The site on this bacterial acyl-CoA dehydrogenase domain-containing protein posed a problem of mixed chemistry. Its helices displayed tryptophans and aliphatic side chains beside acidic ones, so a binder had to cover a greasy surface while leaving nearby carboxylates with water or a polar partner. The binder was a nanobody. All structures and changes in binding described here were computed, and none was measured.

Target sequence: MTVAAARSGSVPELADQLDAAWQRLVAVTAGMFASGDVEAAMANSAVYLEAFGHIVVAWIWLEQVLAAEGQTGDFYDGKRQAARYFFRYELPRTAPQLDLLESLDRTTLEMRANWF

Starting nanobody: QVQLVESGGGLVQTGGSLRLSCAASGRFFLIIRMGWFRQAPGKEREFVSSISWILGRTFYANSVKGRFTISRDNAKNTVYLQMNSLKAEDTAVYYCAASTGFPRSPYDPDEYAYWGQGTQVTVSS

Backbone model:
Amino acid sequence: MTVAAARSGSVPELADQLDAAWQRLVAVTAGMFASGDVEAAMANSAVYLEAFGHIVVAWIWLEQVLAAEGQTGDFYDGKRQAARYFFRYELPRTAPQLDLLESLDRTTLEMRANWF
Amino acid sequence: QVQLVESGGGLVQTGGSLRLSCAASGRFFLIIRMGWFRQAPGKEREFVSSISWILGRTFYANSVKGRFTISRDNAKNTVYLQMNSLKAEDTAVYYCAASTGFPRSPYDPDEYAYWGQGTQVTVSS
Repeated sequence: MTVAAARSGSVPELADQLDAAWQRLVAVTAGMFASGDVEAAMANSAVYLEAFGHIVVAWIWLEQVLAAEGQTGDFYDGKRQAARYFFRYELPRTAPQLDLLESLDRTTLEMRANWF
Repeated sequence: QVQLVESGGGLVQTGGSLRLSCAASGRFFLIIRMGWFRQAPGKEREFVSSISWILGRTFYANSVKGRFTISRDNAKNTVYLQMNSLKAEDTAVYYCAASTGFPRSPYDPDEYAYWGQGTQVTVSS
């Protein structure tokens, strides 16, 4: 086994990546409620649900990989590779979604502070 | 903060059964995974079982597979550990634990931030 294969897409690495996205979503959620701006929260609901959806699907893949630890064969190798694909190419889509959500929350707070 | 309260421990004879409960309160909606751990006198705390909060995937220590079942009641925010065919080796304080992040391992107690007070299970011959 190469060092790259042993490190890339490992369970700890996948868990860390998913946790980072999750903690950002939790922080965005808390910021929306702290602002008290229900209209801004609802205006961003589609982007929020897309980010949440990617996190949930990644969670499903992580759970399957955890259940497959120590198992060998084409079936389990395929599951691990599919999970690595999702984490490499699909879960990162949450980054621009979370960037937008974070910027809109901050913009709302700055508008209230600056104009009152 | 998440608060966890265990119940259901007690004294039982070998071959008997017990059902442990762990009720979550506070910010329980942030829970990702809950688990049961146990600590026998003179031993380190060891993993027993865990369940993902929403997805329901379960993991078991080899020593309890086929005898213990973890389950969750969403309406009550409670996890259960049904312990059947109890052995003297199952004697321990049983702890409920929860994580609000995605743990790197469902087995590692250091990955769980919230713990109950523990409930004693004693199996006598």

Numbering ran sequentially along each chain, not by an antibody scheme. In the starting model, CDR1 and CDR2 lay against target W22, W59, I60, L66 and A67, with binder R33 forming a salt bridge to target E63. CDR3 reached across target residues from P12 to W22 and over to L62 and L66. A script made each candidate by editing the template, meaning the best design so far.

## Candidate 1: I54V and F59M

In CDR2, binder I54 rested on target W59, and binder F59 covered target L66 and A67. With both edited, the candidate underperformed badly in silico and was dropped. No reliable pose emerged. A shorter branch and a missing ring may have thinned the hydrophobic contact, but their effects could not be separated.

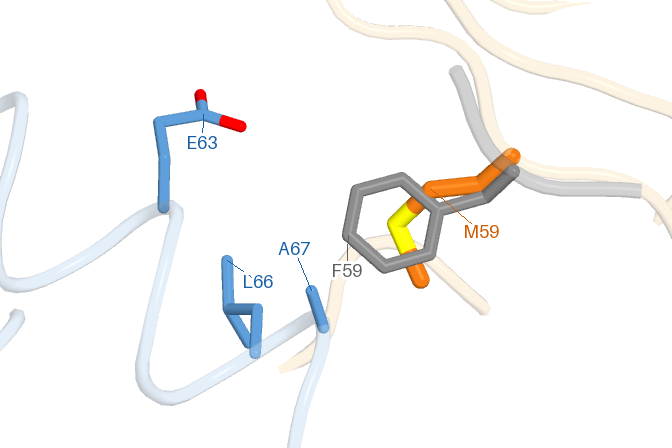
F59M near target E63, L66 and A67, with the old side chain gray, the new one orange and target residues blue. Only one of the repeated predictions is pictured each time, with dashes for its possible hydrogen bonds; the description keeps to bonds found in a majority of the models.

## Candidate 2: I32L and R104H

Binder I32 in CDR1 lay against target W22 and W59, while R104 in CDR3 touched target P12 and A15 and formed a salt bridge with D16. Predicted binding was far weaker, so the template stayed. The complex could not be modelled with confidence, leaving no contacts to explain the loss.

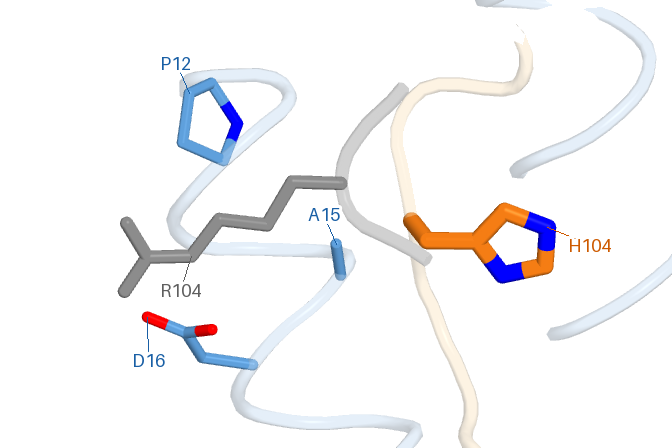
R104H beside target P12, A15 and D16.

## Candidate 3: R57P

Binder R57 in CDR2 had leaned on target E63 and A67. The proline version outperformed the template in silico and replaced it. P57 kept the contact with target E63, and binder T100 gained a backbone hydrogen bond to target Q23. Proline restricts the backbone, so it may have steadied CDR2 in a useful shape.

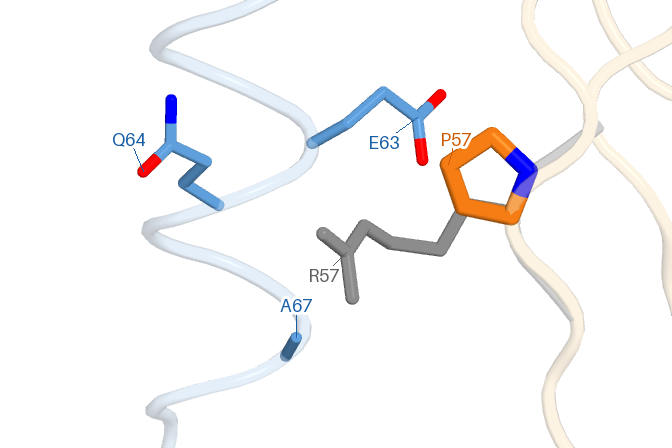
R57P with target E63, Q64 and A67.

## Candidate 4: L30S and S52D

Binder L30 in CDR1 only grazed target W22 and V26, whereas S52 in CDR2 hydrogen-bonded to target E63. The pair of edits was predicted to bind much more weakly and was discarded. There was no trustworthy pose. Repulsion between the new aspartate and target E63 was a plausible cause, though L30S may have contributed.

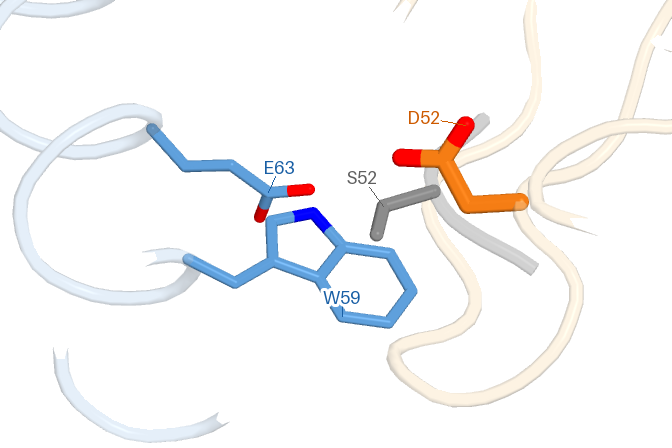
S52D near target W59 and E63.

## Candidate 5: I32L and I54F

Both binder isoleucines touched target W59, and I32 also met target W22. This candidate underperformed in silico and was not kept. L32 retained its partners, F54 added target V56, and binder F29 and W53 made new contacts. However, binder S52 lost its hydrogen bond to target E63, and binder L55 came away from target W59 and I60. The bulkier ring may have displaced its CDR2 neighbours.

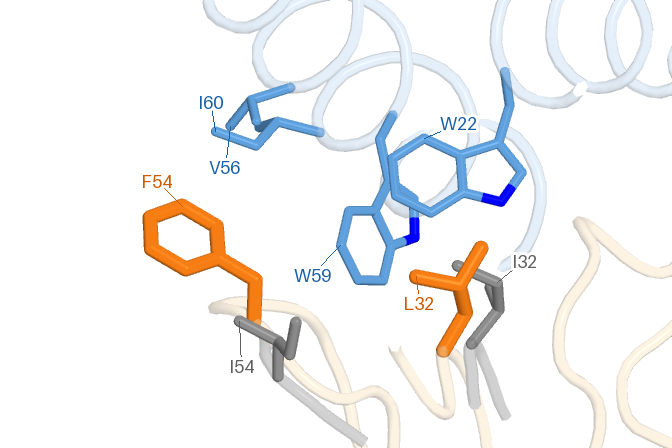
I32L and I54F among target W22, V56, W59 and I60.

## Candidate 6: F102R and R104A

In CDR3, binder F102 nestled among target L18, D19, W22, W59 and L62, its backbone hydrogen-bonded to D19. Binder R104 touched target P12 and paired with D16. Computed binding fell sharply, and the template stood. No dependable pose was found. A charged arginine probably suited the largely nonpolar pocket poorly, although that edit was not isolated.

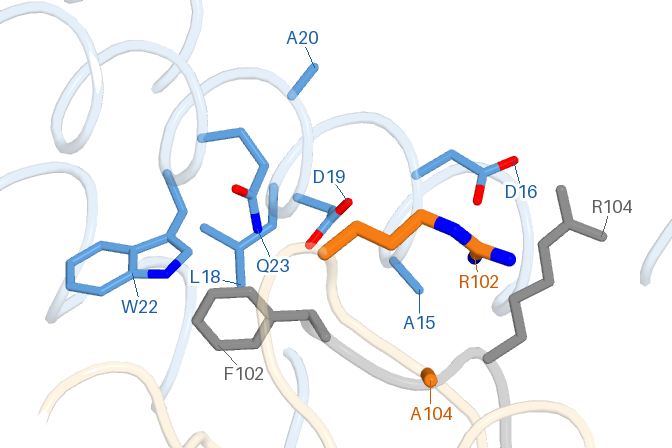
F102R and R104A laid onto the earlier pose, near target A15, D16, L18, D19 and W22.

## Candidate 7: G101K and P103V

These edits flanked binder F102, where G101 had skimmed target D19 and Q23, and P103 had brushed target A15. The candidate was predicted to bind more tightly and became the template. K101 lay against target D19, and V103 lightly touched target A15, L62 and L66, while binder T100 lost its backbone hydrogen bonds to target W22 and Q23. A positive charge near the aspartate may have helped, as may a reshaped loop, but neither edit could be credited alone.

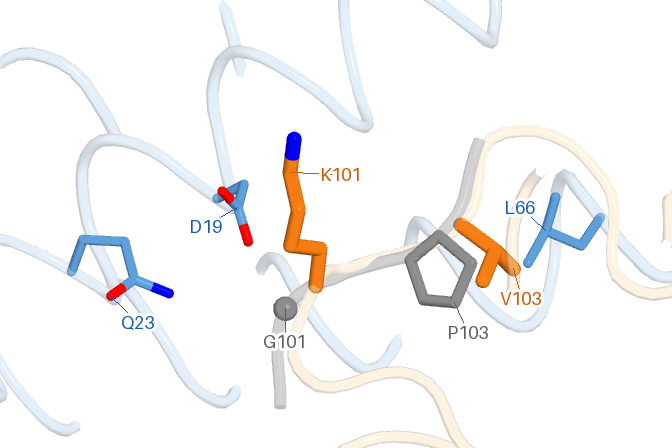
G101K and P103V with target D19, Q23 and L66.

## Candidate 8: P106V

Binder P106 in CDR3 made only glancing contact with target L66 in the template. Predicted binding was essentially unchanged by valine, and the edit was not adopted. V106 sat more fully against target L66, but that extra contact apparently brought little net benefit.

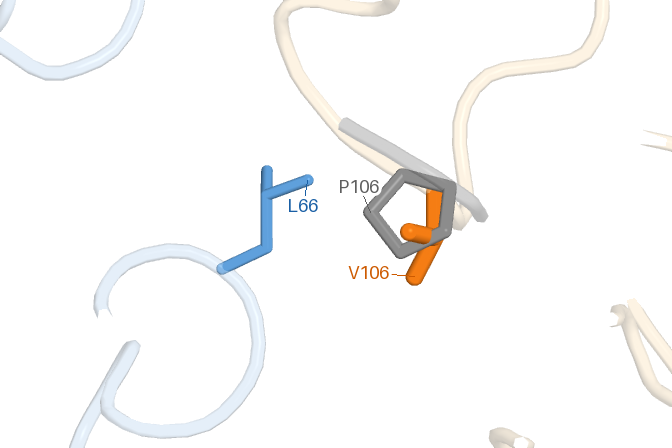
P106V beside target L66.

## Candidate 9: F102K and R104I

Binder F102 occupied the pocket lined by target L18, W22, W59 and L62, and binder R104 met target P12 and D16. The edited design fell far short of the template in silico and was set aside. It could not be placed reliably. As with arginine, the cost of burying a charge at position 102 was a likely but unproven reason.

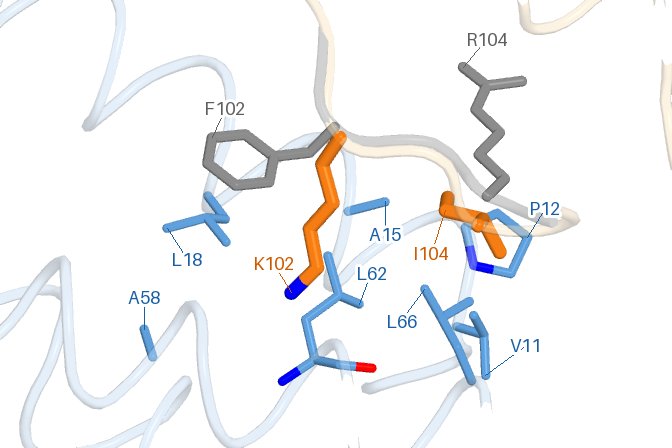
F102K and R104I superposed on the earlier pose, near target V11, P12, A15, L18, L62 and L66.

## Candidate 10: I32P and I54P

Prolines replaced binder I32, which touched target W22 and W59, and binder I54, which touched target W59. Much weaker binding was predicted, and the template was retained. The modelling gave no convincing pose. Proline removes a backbone NH and has less reach than isoleucine, so the edits may have distorted the loops and uncovered the tryptophans.

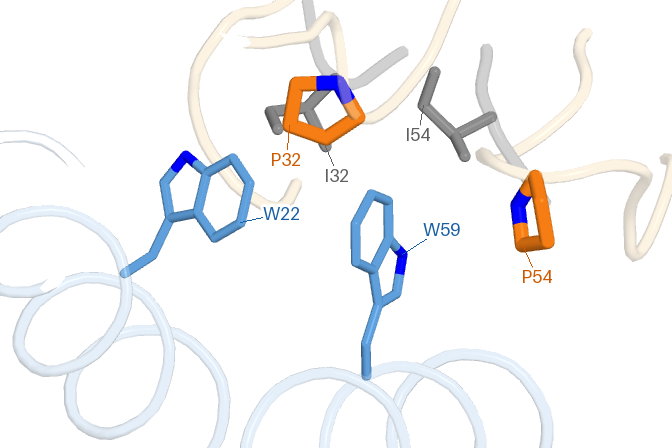
I32P and I54P near target W22 and W59.

## Candidate 11: P57R and F102Y

Binder P57, resting on target E63, reverted to arginine, while binder F102 gained a hydroxyl in its pocket by target W22 and L62. The candidate heavily underperformed in silico and was rejected. Its pose was uncertain. Since R57 had allowed a defined interface at the start, suspicion fell mainly on the hydroxyl, which is costly to bury without a partner.

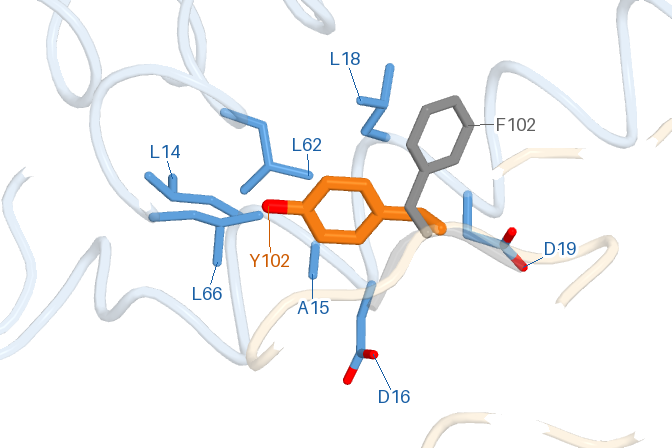
F102Y laid onto the earlier pose, with target A15, L18, D19, L62 and L66.

## Candidate 12: S52W and L55W

In CDR2, binder S52 hydrogen-bonded to target E63, and binder L55 covered target W59 and I60. With tryptophan at both positions, modelled binding was far weaker, and neither edit was carried forward. No credible pose resulted. The large rings probably overcrowded a closely fitted part of the interface.

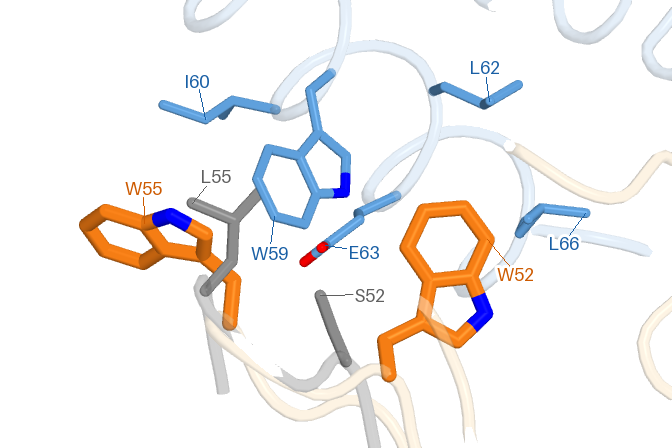
L55W and S52W among target W59, I60, L62, E63 and L66.

## Candidate 13: F102Y and P106M

Tyrosine again replaced binder F102 in the pocket by target W22 and L62, now alongside an edit to binder P106, which grazed target L66. This design underperformed by a wide margin in silico, leaving the template in place. Its placement was unresolved. Both tyrosine candidates pointed toward an unwelcome hydroxyl, though neither tested it alone.

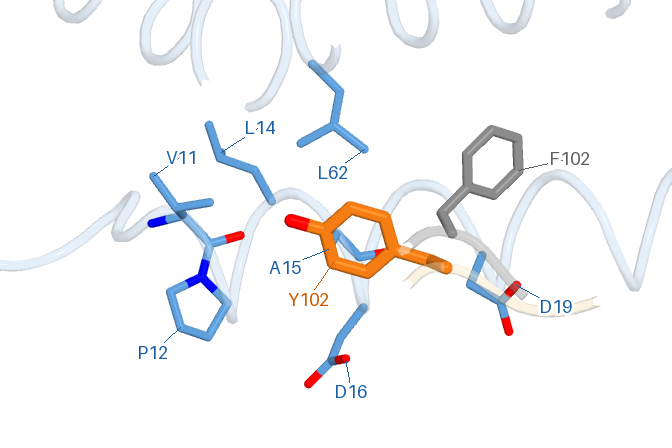
F102Y superposed on the earlier pose, near target V11, P12, A15, D19 and L62.

## Candidate 14: F59T

The ring of binder F59 lay across target L66 and A67. This single edit was predicted to weaken binding greatly and was dropped. T59 made no consistent contact with the target, suggesting that threonine was too short and polar to cover this hydrophobic patch.

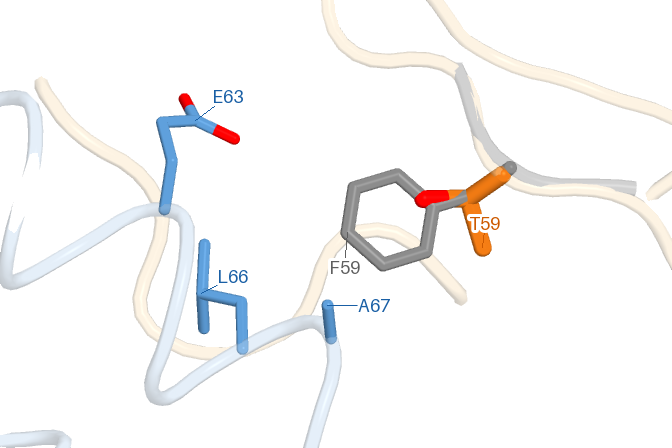
F59T near target E63, L66 and A67.

## Candidate 15: L55M and K101P

Binder L55 sat on target W59 and I60, and binder K101 on target D19. The candidate was predicted to bind more weakly, so the template held. M55 only brushed target I60 and E63, and P101 scarcely reached target D19. Binder S52 and W53 gained contacts around target W59 and E63, which apparently did not make up for the looser fit at the edited positions.

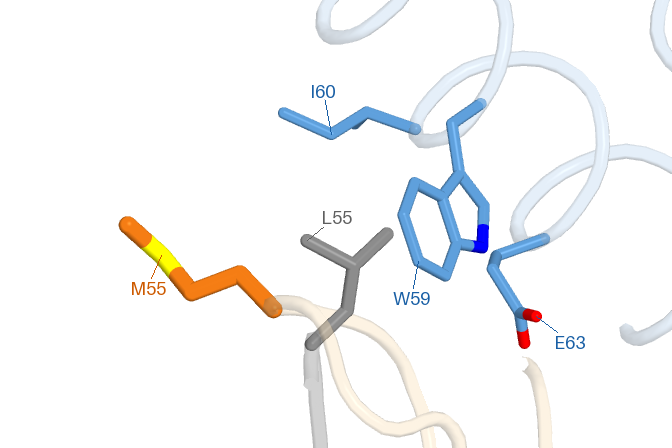
L55M beside target W59, I60 and E63.

## Candidate 16: K101H and F102L

Binder K101 touched target D19, and its neighbour F102 filled the pocket by target W22 and W59. In silico the candidate underperformed, and it was not adopted. Yet L102 kept all the phenylalanine's partners, H101 hydrogen-bonded to target D19 and touched Q23, and binder T100 regained its backbone bond to target Q23. The contacts did not explain the loss, though a less well filled pocket or the missing charge might have.

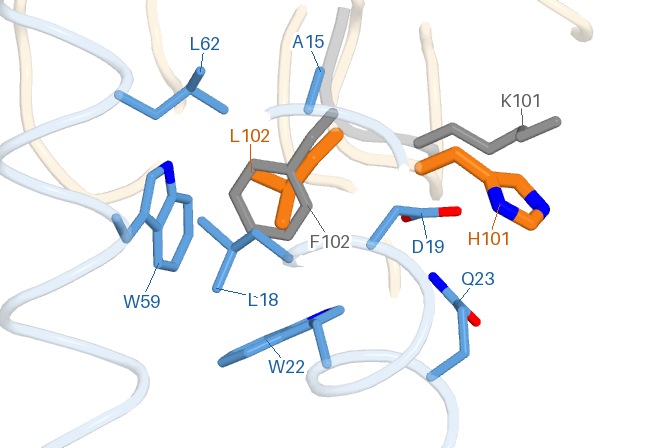
F102L and K101H among target L18, D19, W22, Q23, W59 and L62.

## Candidate 17: R104S and P106V

Binder R104 touched target P12 and formed the salt bridge with D16, while binder P106 skimmed target L66. The candidate outperformed the template in silico, and both edits were kept. S104 settled against target V11 and P12, and V106 against target L66. Binder I54, F102 and V103 gained packing with target W22, A15 and L66, respectively, although F102 lost its backbone bond to target D19. Because P106V alone had been neutral, the gain seemed to need serine, alone or with the valine. A smaller residue may have let CDR3 sit closer.

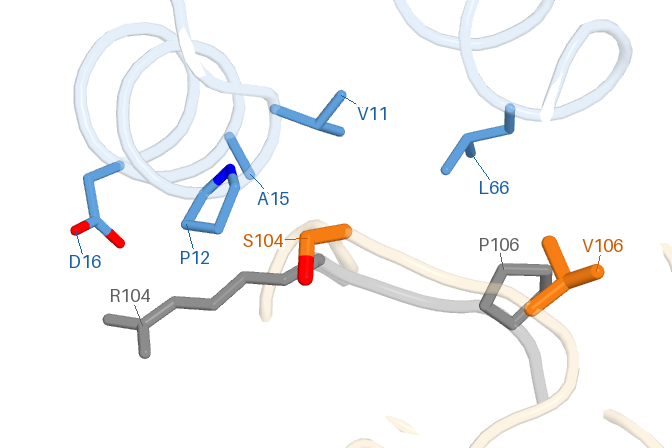
R104S and P106V with target V11, P12, A15, D16 and L66.

## The resulting design

Candidate 17 was the best overall, carrying R57P, G101K, P103V, R104S and P106V. It was predicted to bind far more tightly than the starting nanobody, with moderate confidence in the modelled interface.

Final nanobody: QVQLVESGGGLVQTGGSLRLSCAASGRFFLIIRMGWFRQAPGKEREFVSSISWILGPTFYANSVKGRFTISRDNAKNTVYLQMNSLKAEDTAVYYCAASTKFVSSVYDPDEYAYWGQGTQVTVSS

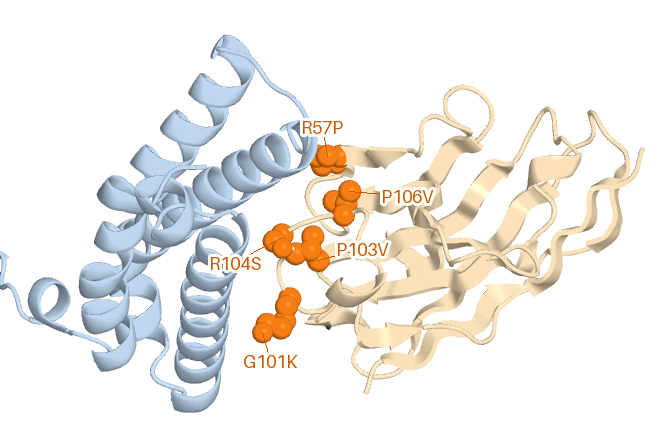
The whole final complex, with the target pale blue, the binder pale orange and side chains that differ from the start as orange spheres.

## What the target asked of a binder

The predictions favored a hydrophobic core with phenylalanine at binder positions 102, among target L18, W22, W59 and L62, and 59, over target L66 and A67. Only the latter was tested by a single edit. Medium-sized aliphatic residues, binder I32, I54 and L55, covered the target's tryptophans and I60. Polar partners met the acids: binder R33 and S52 at target E63, binder K101 at target D19, and binder S105 at target E69.

Around that core, the models preferred proline at binder position 57 and a CDR3 combining K101, V103, a small S104 and V106. The salt bridge to target D16 was dispensable in that setting. The predictions argued against threonine at binder position 59 and, less certainly because the edits came in pairs, against a charge or hydroxyl at 102, an acid at 52, bulky rings at 52, 54 and 55, and prolines at 32 and 54.